The target is the ribonuclease P protein component from Gammaproteobacteria.

Target sequence: MTSYTFTRELRLLTPAQFKSVFSNPIKASSAEITLLAIPNSEQHPRLGLTVAKRYVKRANQRNRIKRVIRDSFRLNQHNIPHLDIVVLVRNGVMEMENAELNKLIEKLWRKLSRRYNG

Starting minibinder sequence: DPEKEVKKVLKKLRKALKTGSFDVTFVKLDGKIVSESASIGDSKKEFIKKAKNVLINQFFYAMELGNDDLKDEVGDVLLPFYDLQ

Co-folded model of the target and the binder:
């Protein structure tokens, strides 16, 4: 059975994991969202999220944005290359409805995959 | 107050994107207090490198503090330095 749960193993949790990503990442971005990524030695991708108060002042909206991105990652986990990925949001993300945000992040997973493979 | 100290560093580094220089003191994960300074006029490469190092350390310090909002704010300040490269 293929699992689509967002387990603890799918998360970037430690400074060392984040340090690896920040050192010399592959970048895929839009105006609203940047992905920084580095290949890992796991059997799956891993996700770290940042949603700064500067762009999303209300906590419930920050939680909404994180949830949409986590759900997209969870559902695409078997199609994303084995990368450690940090998501950073920028201006404009709060104004996006869930469907629009989901379309954007799915496009970015594909863009990241092309840059990793290409 | 560790959180206020991180916020002071973030303010200075955000300003440095406009002014081209910074001089900051920050706490590393191992507890050591370190001073760092750079000017883009001296070396753009070193300015970016030192700024990123400071901010990556503050990202980790915010994680150690368990302050997810602060960690995310550090990420926001860090990101423009990847655009400069």
């Amino acid at each position: 059975m293929t699992s689509y749960t967002f387990t603890r193993e799918l998360r970037l949790l430690t400074p060392a994991q984040f340090k690896s990503v920040f050192s010399n990442p592959i970048k895929a971005s839009s105006a609203e969202i940047t992905l920084l990524a580095i290949p890992n030695s796991e059997q799956h991708p891993r996700l770290g999220l940042t949603v700064a108060k500067r762009y999303v002042k209300r906590a419930n909206q920050r939680n909404r944005i994180k949830r949409v991105i986590r759900d997209s990652f969870r559902l695409n986990q078997h199609n994303i290359p084995h990368l450690d990925i940090v998501v950073l949001v920028r201006n404009g993300v709060m104004e996006m409805e869930n469907a629009e945000l989901n379309k954007l992040i799915e496009k970015l997973w594909r863009k990241l995959s092309r840059r990793y493979n290409g | 107050d560790p959180e206020k100290e991180v916020k002071k560093v973030l303010k200075k580094l955000r300003k440095a994107l406009k002014t081209g220089s910074f001089d900051v003191t920050f706490v590393k994960l191992d507890g050591k207090i370190v001073s760092e300074s750079a000017s883009i006029g001296d070396s753009k490469k070193e300015f970016i490198k030192k700024a990123k190092n400071v901010l990556i350390n503050q990202f980790f310090y915010a994680m150690e503090l368990g302050n997810d909002d602060l960690k995310d704010e550090v990420g926001d300040v860090l990101l423009p330095f990847y655009d400069l490269q």

Every structure and effect described here comes from a computed prediction of the interface, not from measurement.

## Mutant 1

Q: In the binder's third helix, Glu73 grazes target Ala52, while Leu79 rests against target Thr34, Leu88 and Arg90. What does Glu73Val/Leu79Asn do?

A: Predicted affinity falls, and the starting design remains the incumbent. Val73 still only grazes Ala52. Asn79 keeps the Leu88 contact and hydrogen-bonds to Thr34 and Arg90, while binder Asp69 loses its salt bridge to target Arg62. The new bonds may not repay the cost of taking an amide out of water.

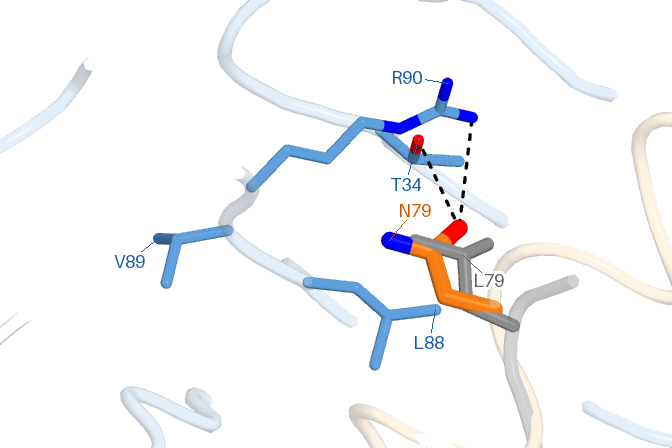
Leu79Asn beside target Thr34, Leu88 and Arg90, with the old side chain gray, the new one orange and target residues blue. The close-ups each come from a single predicted structure, whose polar contacts are dashed; the description keeps to bonds found in a majority of the models.

## Mutant 2

Q: Binder Met63, in the second helix, touches target Thr14, Pro15 and Phe18. Binder Tyr82, in the third, lies against target Phe22, Pro25 and Leu36 and hydrogen-bonds to the Phe22 backbone. How does Met63Leu/Tyr82Leu fare?

A: It is a far poorer predicted binder, with no reliable placement on the target. Leucine is hydrophobic but has neither methionine's reach nor tyrosine's flat ring, so shape probably matters at one or both sites.

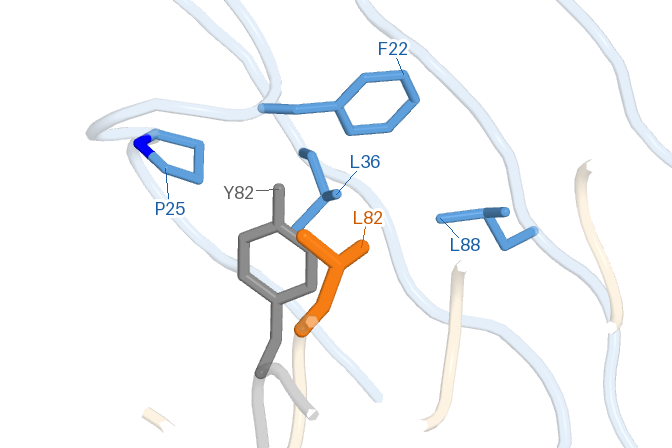
Tyr82Leu with target Phe22, Pro25, Leu36 and Leu88.

## Mutant 3

Q: Arg14, in the binder's first helix, leans on the like-charged target Arg54. Phe59, in its second, meets target Phe18, Phe22 and Thr50. What follows from Arg14Tyr/Phe59Val?

A: Computed binding goes down sharply. Tyr14 still touches Arg54, but Val59 reaches only Phe22. Binder Ile56 picks up target Lys19, and binder Asp69 loses target Arg62. Removing a ring from the aromatic patch likely outweighs any relief of charge repulsion.

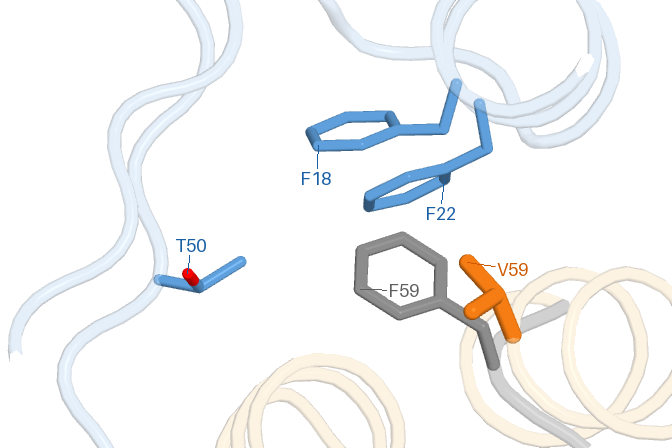
Phe59Val with target Phe18, Phe22 and Thr50.

## Mutant 4

Q: Binder Leu79 covers target Thr34, Leu88 and Arg90, and binder Tyr82 covers target Phe22, Pro25 and Leu36. What about Leu79Asp/Tyr82Trp?

A: This mutant scores far below the incumbent, and its contacts are too uncertain to read. A carboxylate beside Leu88 could be costly to bury, and tryptophan may be too bulky for the tyrosine's site.

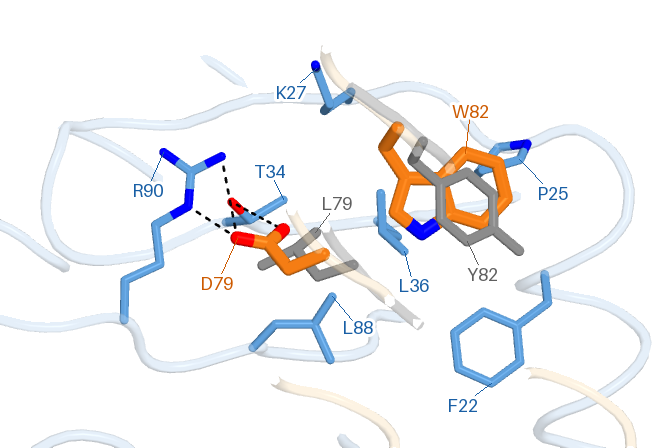
Tyr82Trp and Leu79Asp amid target Phe22, Pro25, Thr34, Leu36, Leu88 and Arg90.

## Mutant 5

Q: Asp69, in the binder's third helix, forms salt bridges with target Lys53 and Arg62. Binder Leu79 contacts target Thr34, Leu88 and Arg90. Where does Asp69Thr/Leu79Ala land?

A: It is predicted to bind more weakly. Thr69 touches Lys53 but makes neither bridge, and Ala79 retains only Leu88. Binder Glu73 gains contacts with target Ala52 and Lys53. Lost charge pairing and lost packing are both plausible causes, and this pair cannot separate them.

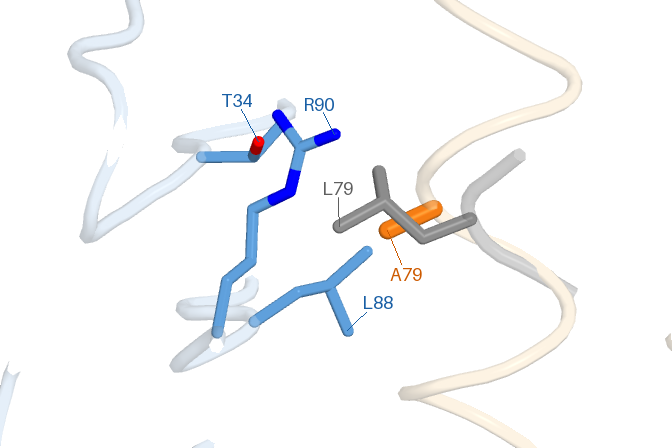
Leu79Ala with target Thr34, Leu88 and Arg90.

## Mutant 6

Q: Pro80, inside the binder's third helix, has no steady target contact. Nearby Tyr82 bonds to the backbone of target Phe22 and fits against that residue, Pro25 and Leu36. What does Pro80Gly/Tyr82Phe do?

A: Predicted affinity rises, making this the incumbent. Phe82 keeps the ring contacts without the hydrogen bond, so the hydroxyl appears dispensable. Gly80 brushes target Arg90, and binder Glu73 now meets target Ala52 and bonds to the backbone of Lys53 and Arg54. Removing proline may let the helix settle, though either mutation could be responsible.

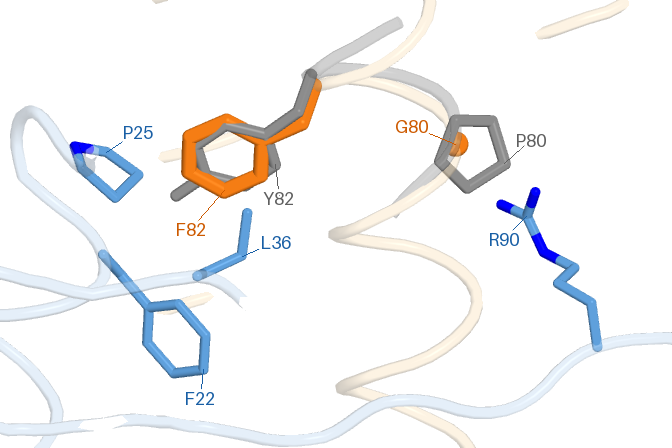
Tyr82Phe and Pro80Gly with target Phe22, Pro25, Leu36 and Arg90.

## Mutant 7

Q: Binder Phe59 sits against target Phe18, Phe22 and Thr50, while binder Asp69 pairs with target Lys53 and Arg62. How does Phe59Asn/Asp69Trp compare?

A: It is predicted to bind much more weakly, and no dependable complex emerges. The likely trouble is a small polar group facing the aromatic patch, the loss of an acid facing basic residues, or both.

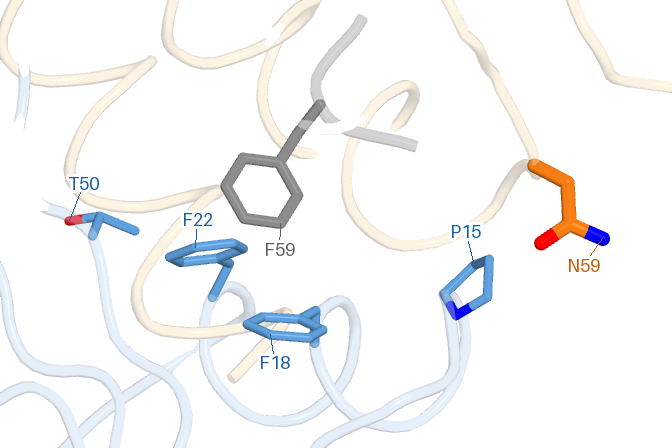
Phe59Asn laid onto the earlier design's pose, with target Pro15, Phe18, Phe22 and Thr50.

## Mutant 8

Q: Asp72, in the binder's third helix, lies on target Thr50 and Val51, bonds to the Val51 backbone and pairs with Lys66. Binder Leu79 meets target Thr34, Leu88 and Arg90. What happens with Asp72Leu/Leu79Gln?

A: Predicted affinity falls steeply, leaving the binder's position uncertain. Leucine's side chain cannot hydrogen-bond, so it may leave the target backbone without a partner. Glutamine may also be a poor neighbour for Leu88.

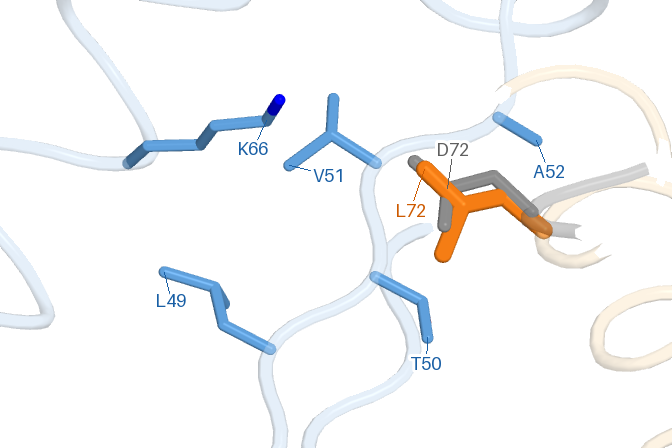
Asp72Leu with target Thr50, Val51, Ala52 and Lys66.

## Mutant 9

Q: Binder Arg14 touches target Arg54, and Gly75, in the binder's third helix, just reaches target Leu88. What is the effect of Arg14Lys/Gly75Lys?

A: The result is a much poorer predicted binder with no trustworthy docking arrangement. Position 14 keeps its charge, so suspicion falls on position 75. Glycine probably lets the helix approach a hydrophobic surface where a long, charged side chain has no room.

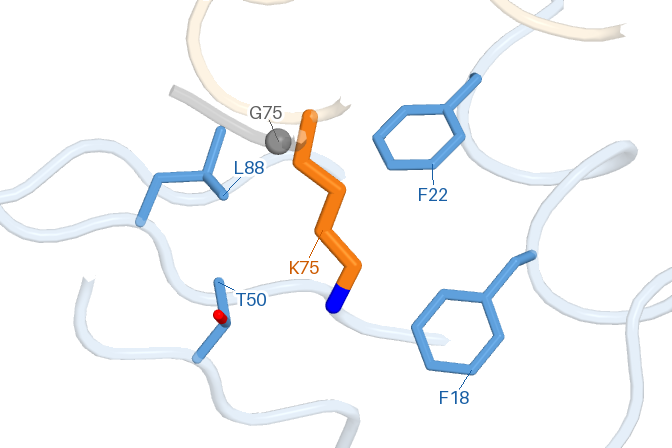
Gly75Lys with target Phe18, Phe22, Thr50 and Leu88.

## Mutant 10

Q: Leu29, in a binder loop, makes no lasting target contact. Lys71, in the third helix, hydrogen-bonds to the backbone of target Leu49. How does Leu29Ala/Lys71Arg fare?

A: It scores above the incumbent and replaces it. Arg71 keeps the backbone bond, and Ala29 stays out of the interface. Binder Asp68 and Asp72 lose their bridges to target Lys66, and binder Glu73 its packing against target Ala52. Arginine may offer better bonding geometry, but the contacts do not explain the gain.

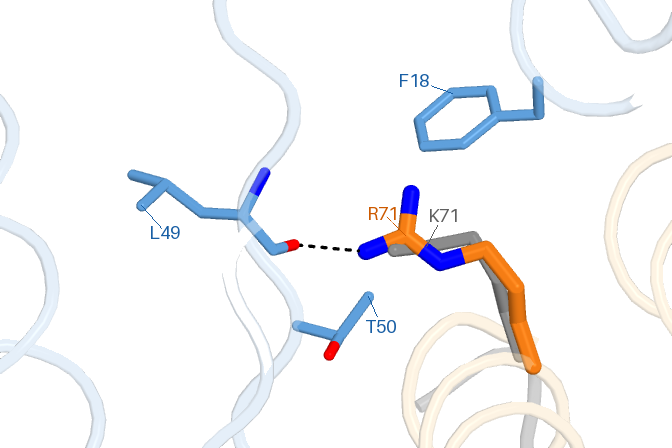
Lys71Arg with target Phe18, Leu49 and Thr50.

## Mutant 11

Q: Binder Met63 spans target Thr14, Pro15 and Phe18, and binder Leu79 spans target Thr34, Leu88 and Arg90. What comes of Met63Ile/Leu79Ile?

A: Computed binding drops a long way. Ile63 loses Thr14 and Ile79 loses Thr34. Binder Ile56 also leaves target Lys19, although binder Glu73 regains target Ala52. Isoleucine branches close to the backbone, which may fit poorly at either helical site.

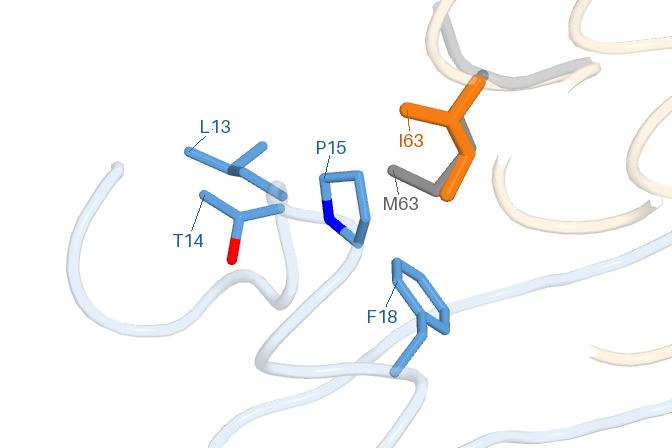
Met63Ile with target Leu13, Thr14, Pro15 and Phe18.

## Mutant 12

Q: On the binder's third helix, Glu73 bonds to the backbone of target Lys53 and Arg54, and Asp83 forms salt bridges with target Lys27 and Arg90. What does Glu73Ile/Asp83Gln do?

A: The mutant scores below the incumbent. Ile73 merely skims target Ala52, and Gln83 makes a hydrogen bond to Arg90 in place of the bridges. The backbone of binder Asp76 also bonds to Arg90. Neutral bonds may be a weak substitute for an acid at this basic site.

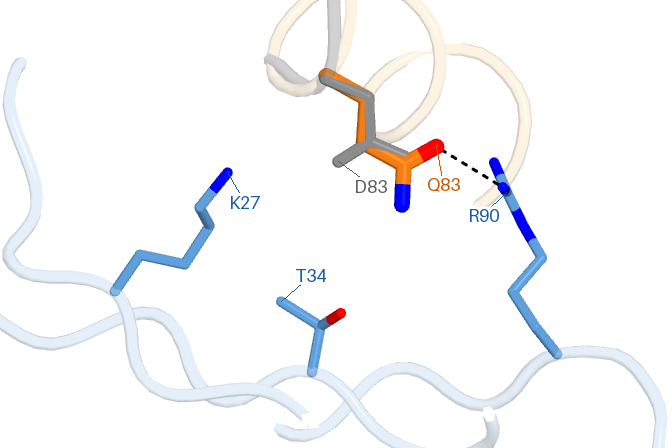
Asp83Gln with target Lys27, Thr34 and Arg90.

## Mutant 13

Q: In the binder's second helix, Lys45 has no regular target partner. Phe60, which initially touches target Pro15, Phe18 and Lys19, rests only on Pro15 in the incumbent. What about Lys45Glu/Phe60Ala?

A: It is predicted to bind more tightly, and both mutations are carried forward. Glu45 makes no steady contact and Ala60 hardly reaches Pro15, so the contacts give no clear reason. Perhaps added negative charge suits this basic target, or a smaller side chain eases the helix's fit.

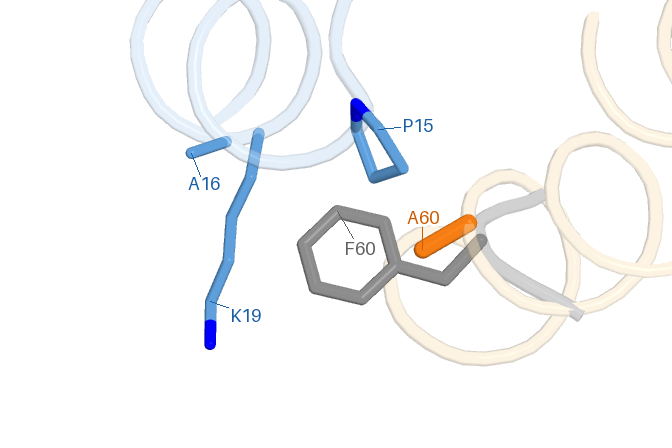
Phe60Ala with target Pro15, Ala16 and Lys19.

## Mutant 14

Q: Glu64, in the binder's second helix, grazes target Pro15, while binder Glu73 bonds to the backbone of target Lys53 and Arg54. Where does Glu64Ile/Glu73Asp land?

A: Predicted affinity is essentially unchanged, and the incumbent stays. Ile64 still grazes Pro15. The shorter Asp73 loses the backbone bonds and only brushes target Ala52, Lys53 and Arg54. Those bonds seem to add little, at least while an acid remains here.

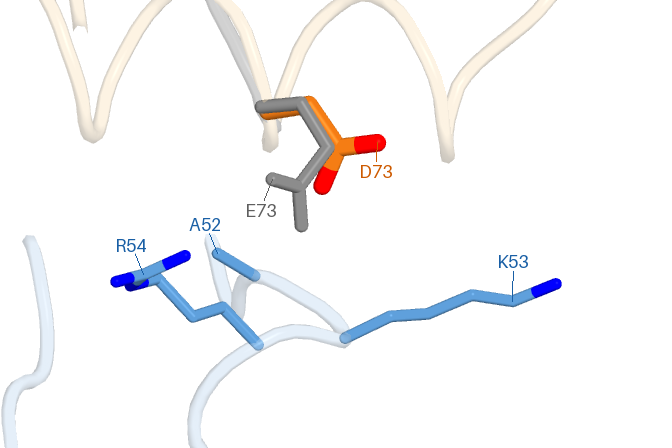
Glu73Asp with target Ala52, Lys53 and Arg54.

## Mutant 15

Q: Phe26, in the binder's first strand, has no steady target contact, and binder Leu79 lies on target Thr34, Leu88 and Arg90. How does Phe26Tyr/Leu79Ala compare?

A: It scores about level with the incumbent, which is retained. Tyr26 stays outside the interface, and Ala79 touches Leu88 and Arg90. Target Lys27 gains a bond to the backbone of binder Phe82 but loses its bridge to binder Asp83. Alanine's acceptability here points toward Asp69Thr as the problem in mutant 5, though the surrounding sequence differs.

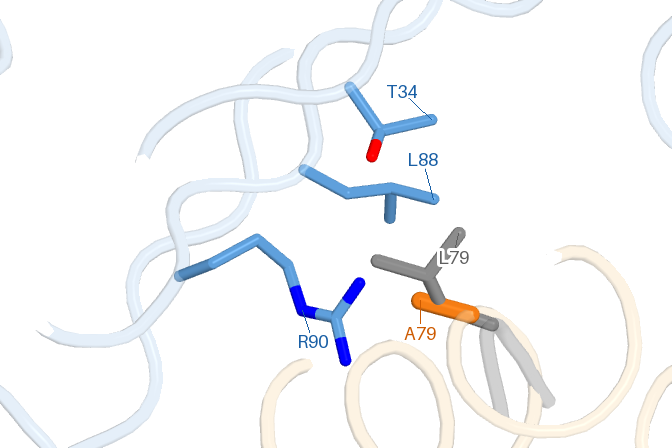
Leu79Ala beside target Thr34, Leu88 and Arg90.

## Mutant 16

Q: Binder Met63 contacts target Thr14, Pro15 and Phe18. Leu78, in the binder's third helix, presses on target Phe22. What follows from Met63Phe/Leu78Asn?

A: Predicted affinity falls heavily. Phe63 keeps methionine's partners and adds target Leu13, but Asn78 scarcely meets Phe22, and binder Phe59 loses target Thr50. Hydrophobic cover for Phe22 is probably missed, and the larger ring at 63 may disturb neighbouring packing.

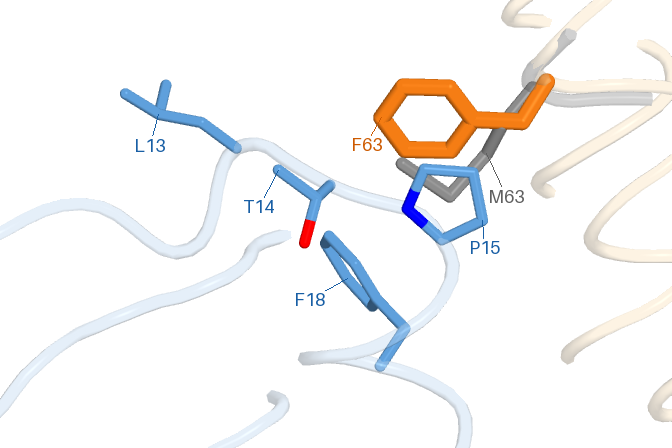
Met63Phe with target Leu13, Thr14, Pro15 and Phe18.

## Mutant 17

Q: Binder Asp72 lies along target Thr50, Val51 and Ala52 and bonds to the Val51 backbone. Binder Leu79 touches target Thr34, Leu88 and Arg90. What does Asp72Tyr/Leu79Met do?

A: Computed binding goes down. Met79 keeps leucine's partners. Tyr72 keeps the packing but trades the backbone bond for one to target Lys66. Binder Arg71 and Glu73 lose their bonds to the backbone of target Leu49 and Lys53 respectively, although Glu73 gains a bridge to target Arg54. The bulky ring may disrupt the close fit along this stretch.

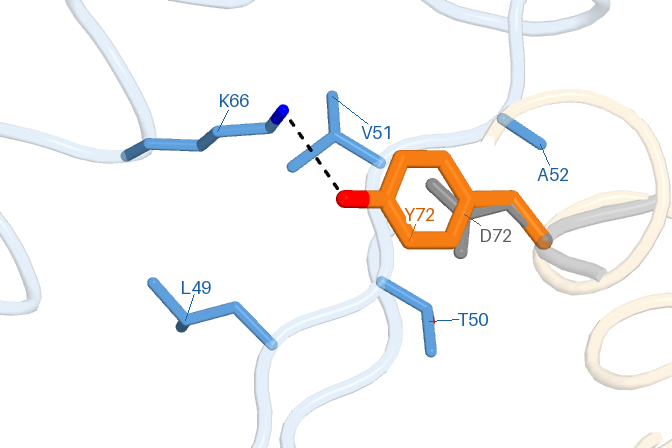
Asp72Tyr with target Leu49, Thr50, Val51, Ala52 and Lys66.

## The resulting design

The overall best is mutant 13, a far better predicted binder than the start, with a confidently modelled interface. It carries Leu29Ala/Lys45Glu/Phe60Ala/Lys71Arg/Pro80Gly/Tyr82Phe.

Final sequence: DPEKEVKKVLKKLRKALKTGSFDVTFVKADGKIVSESASIGDSKEEFIKKAKNVLINQFAYAMELGNDDLRDEVGDVLLGFFDLQ

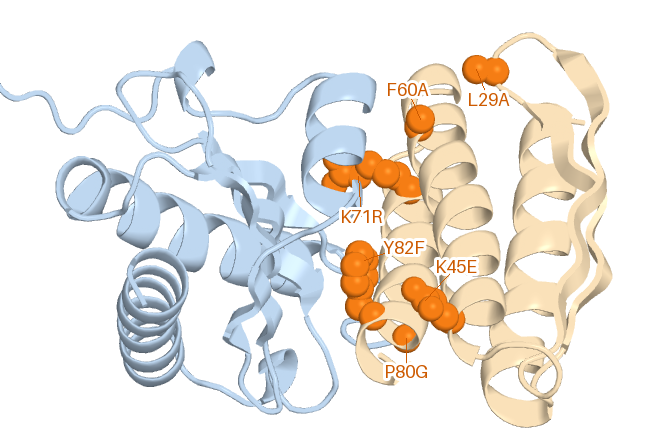
The whole final complex, with the target pale blue, the binder pale orange and side chains that differ from the start as orange spheres.

## What this target wants

Because the mutations come in pairs, preferences at single positions are inferences. The predictions favor well-fitted hydrophobic cover for the target surface around Phe18 and Phe22. The binder supplies it with Ile56, phenylalanine rings at 59 and 82, a flexible methionine at 63 and leucine at 78, while Gly75 appears to allow close approach. Binder position 79 accepts leucine or, in one setting, alanine, and position 60 needs no ring.

Around that core, the predictions favor binder acids facing target bases: Asp69 with Lys53, Asp76 with Arg54 and Arg90, and Asp83 with Lys27 and Arg90. They also favor hydrogen bonds from binder Arg71 and Asp72 to the target backbone at Leu49 and Val51.

In the binder, the predictions argue against shrinking Phe59, reshaping Met63, putting leucine or tryptophan at 82, adding bulk at 72 or 75, placing polar groups at 78 or 79, and removing the charge at 69 or 83.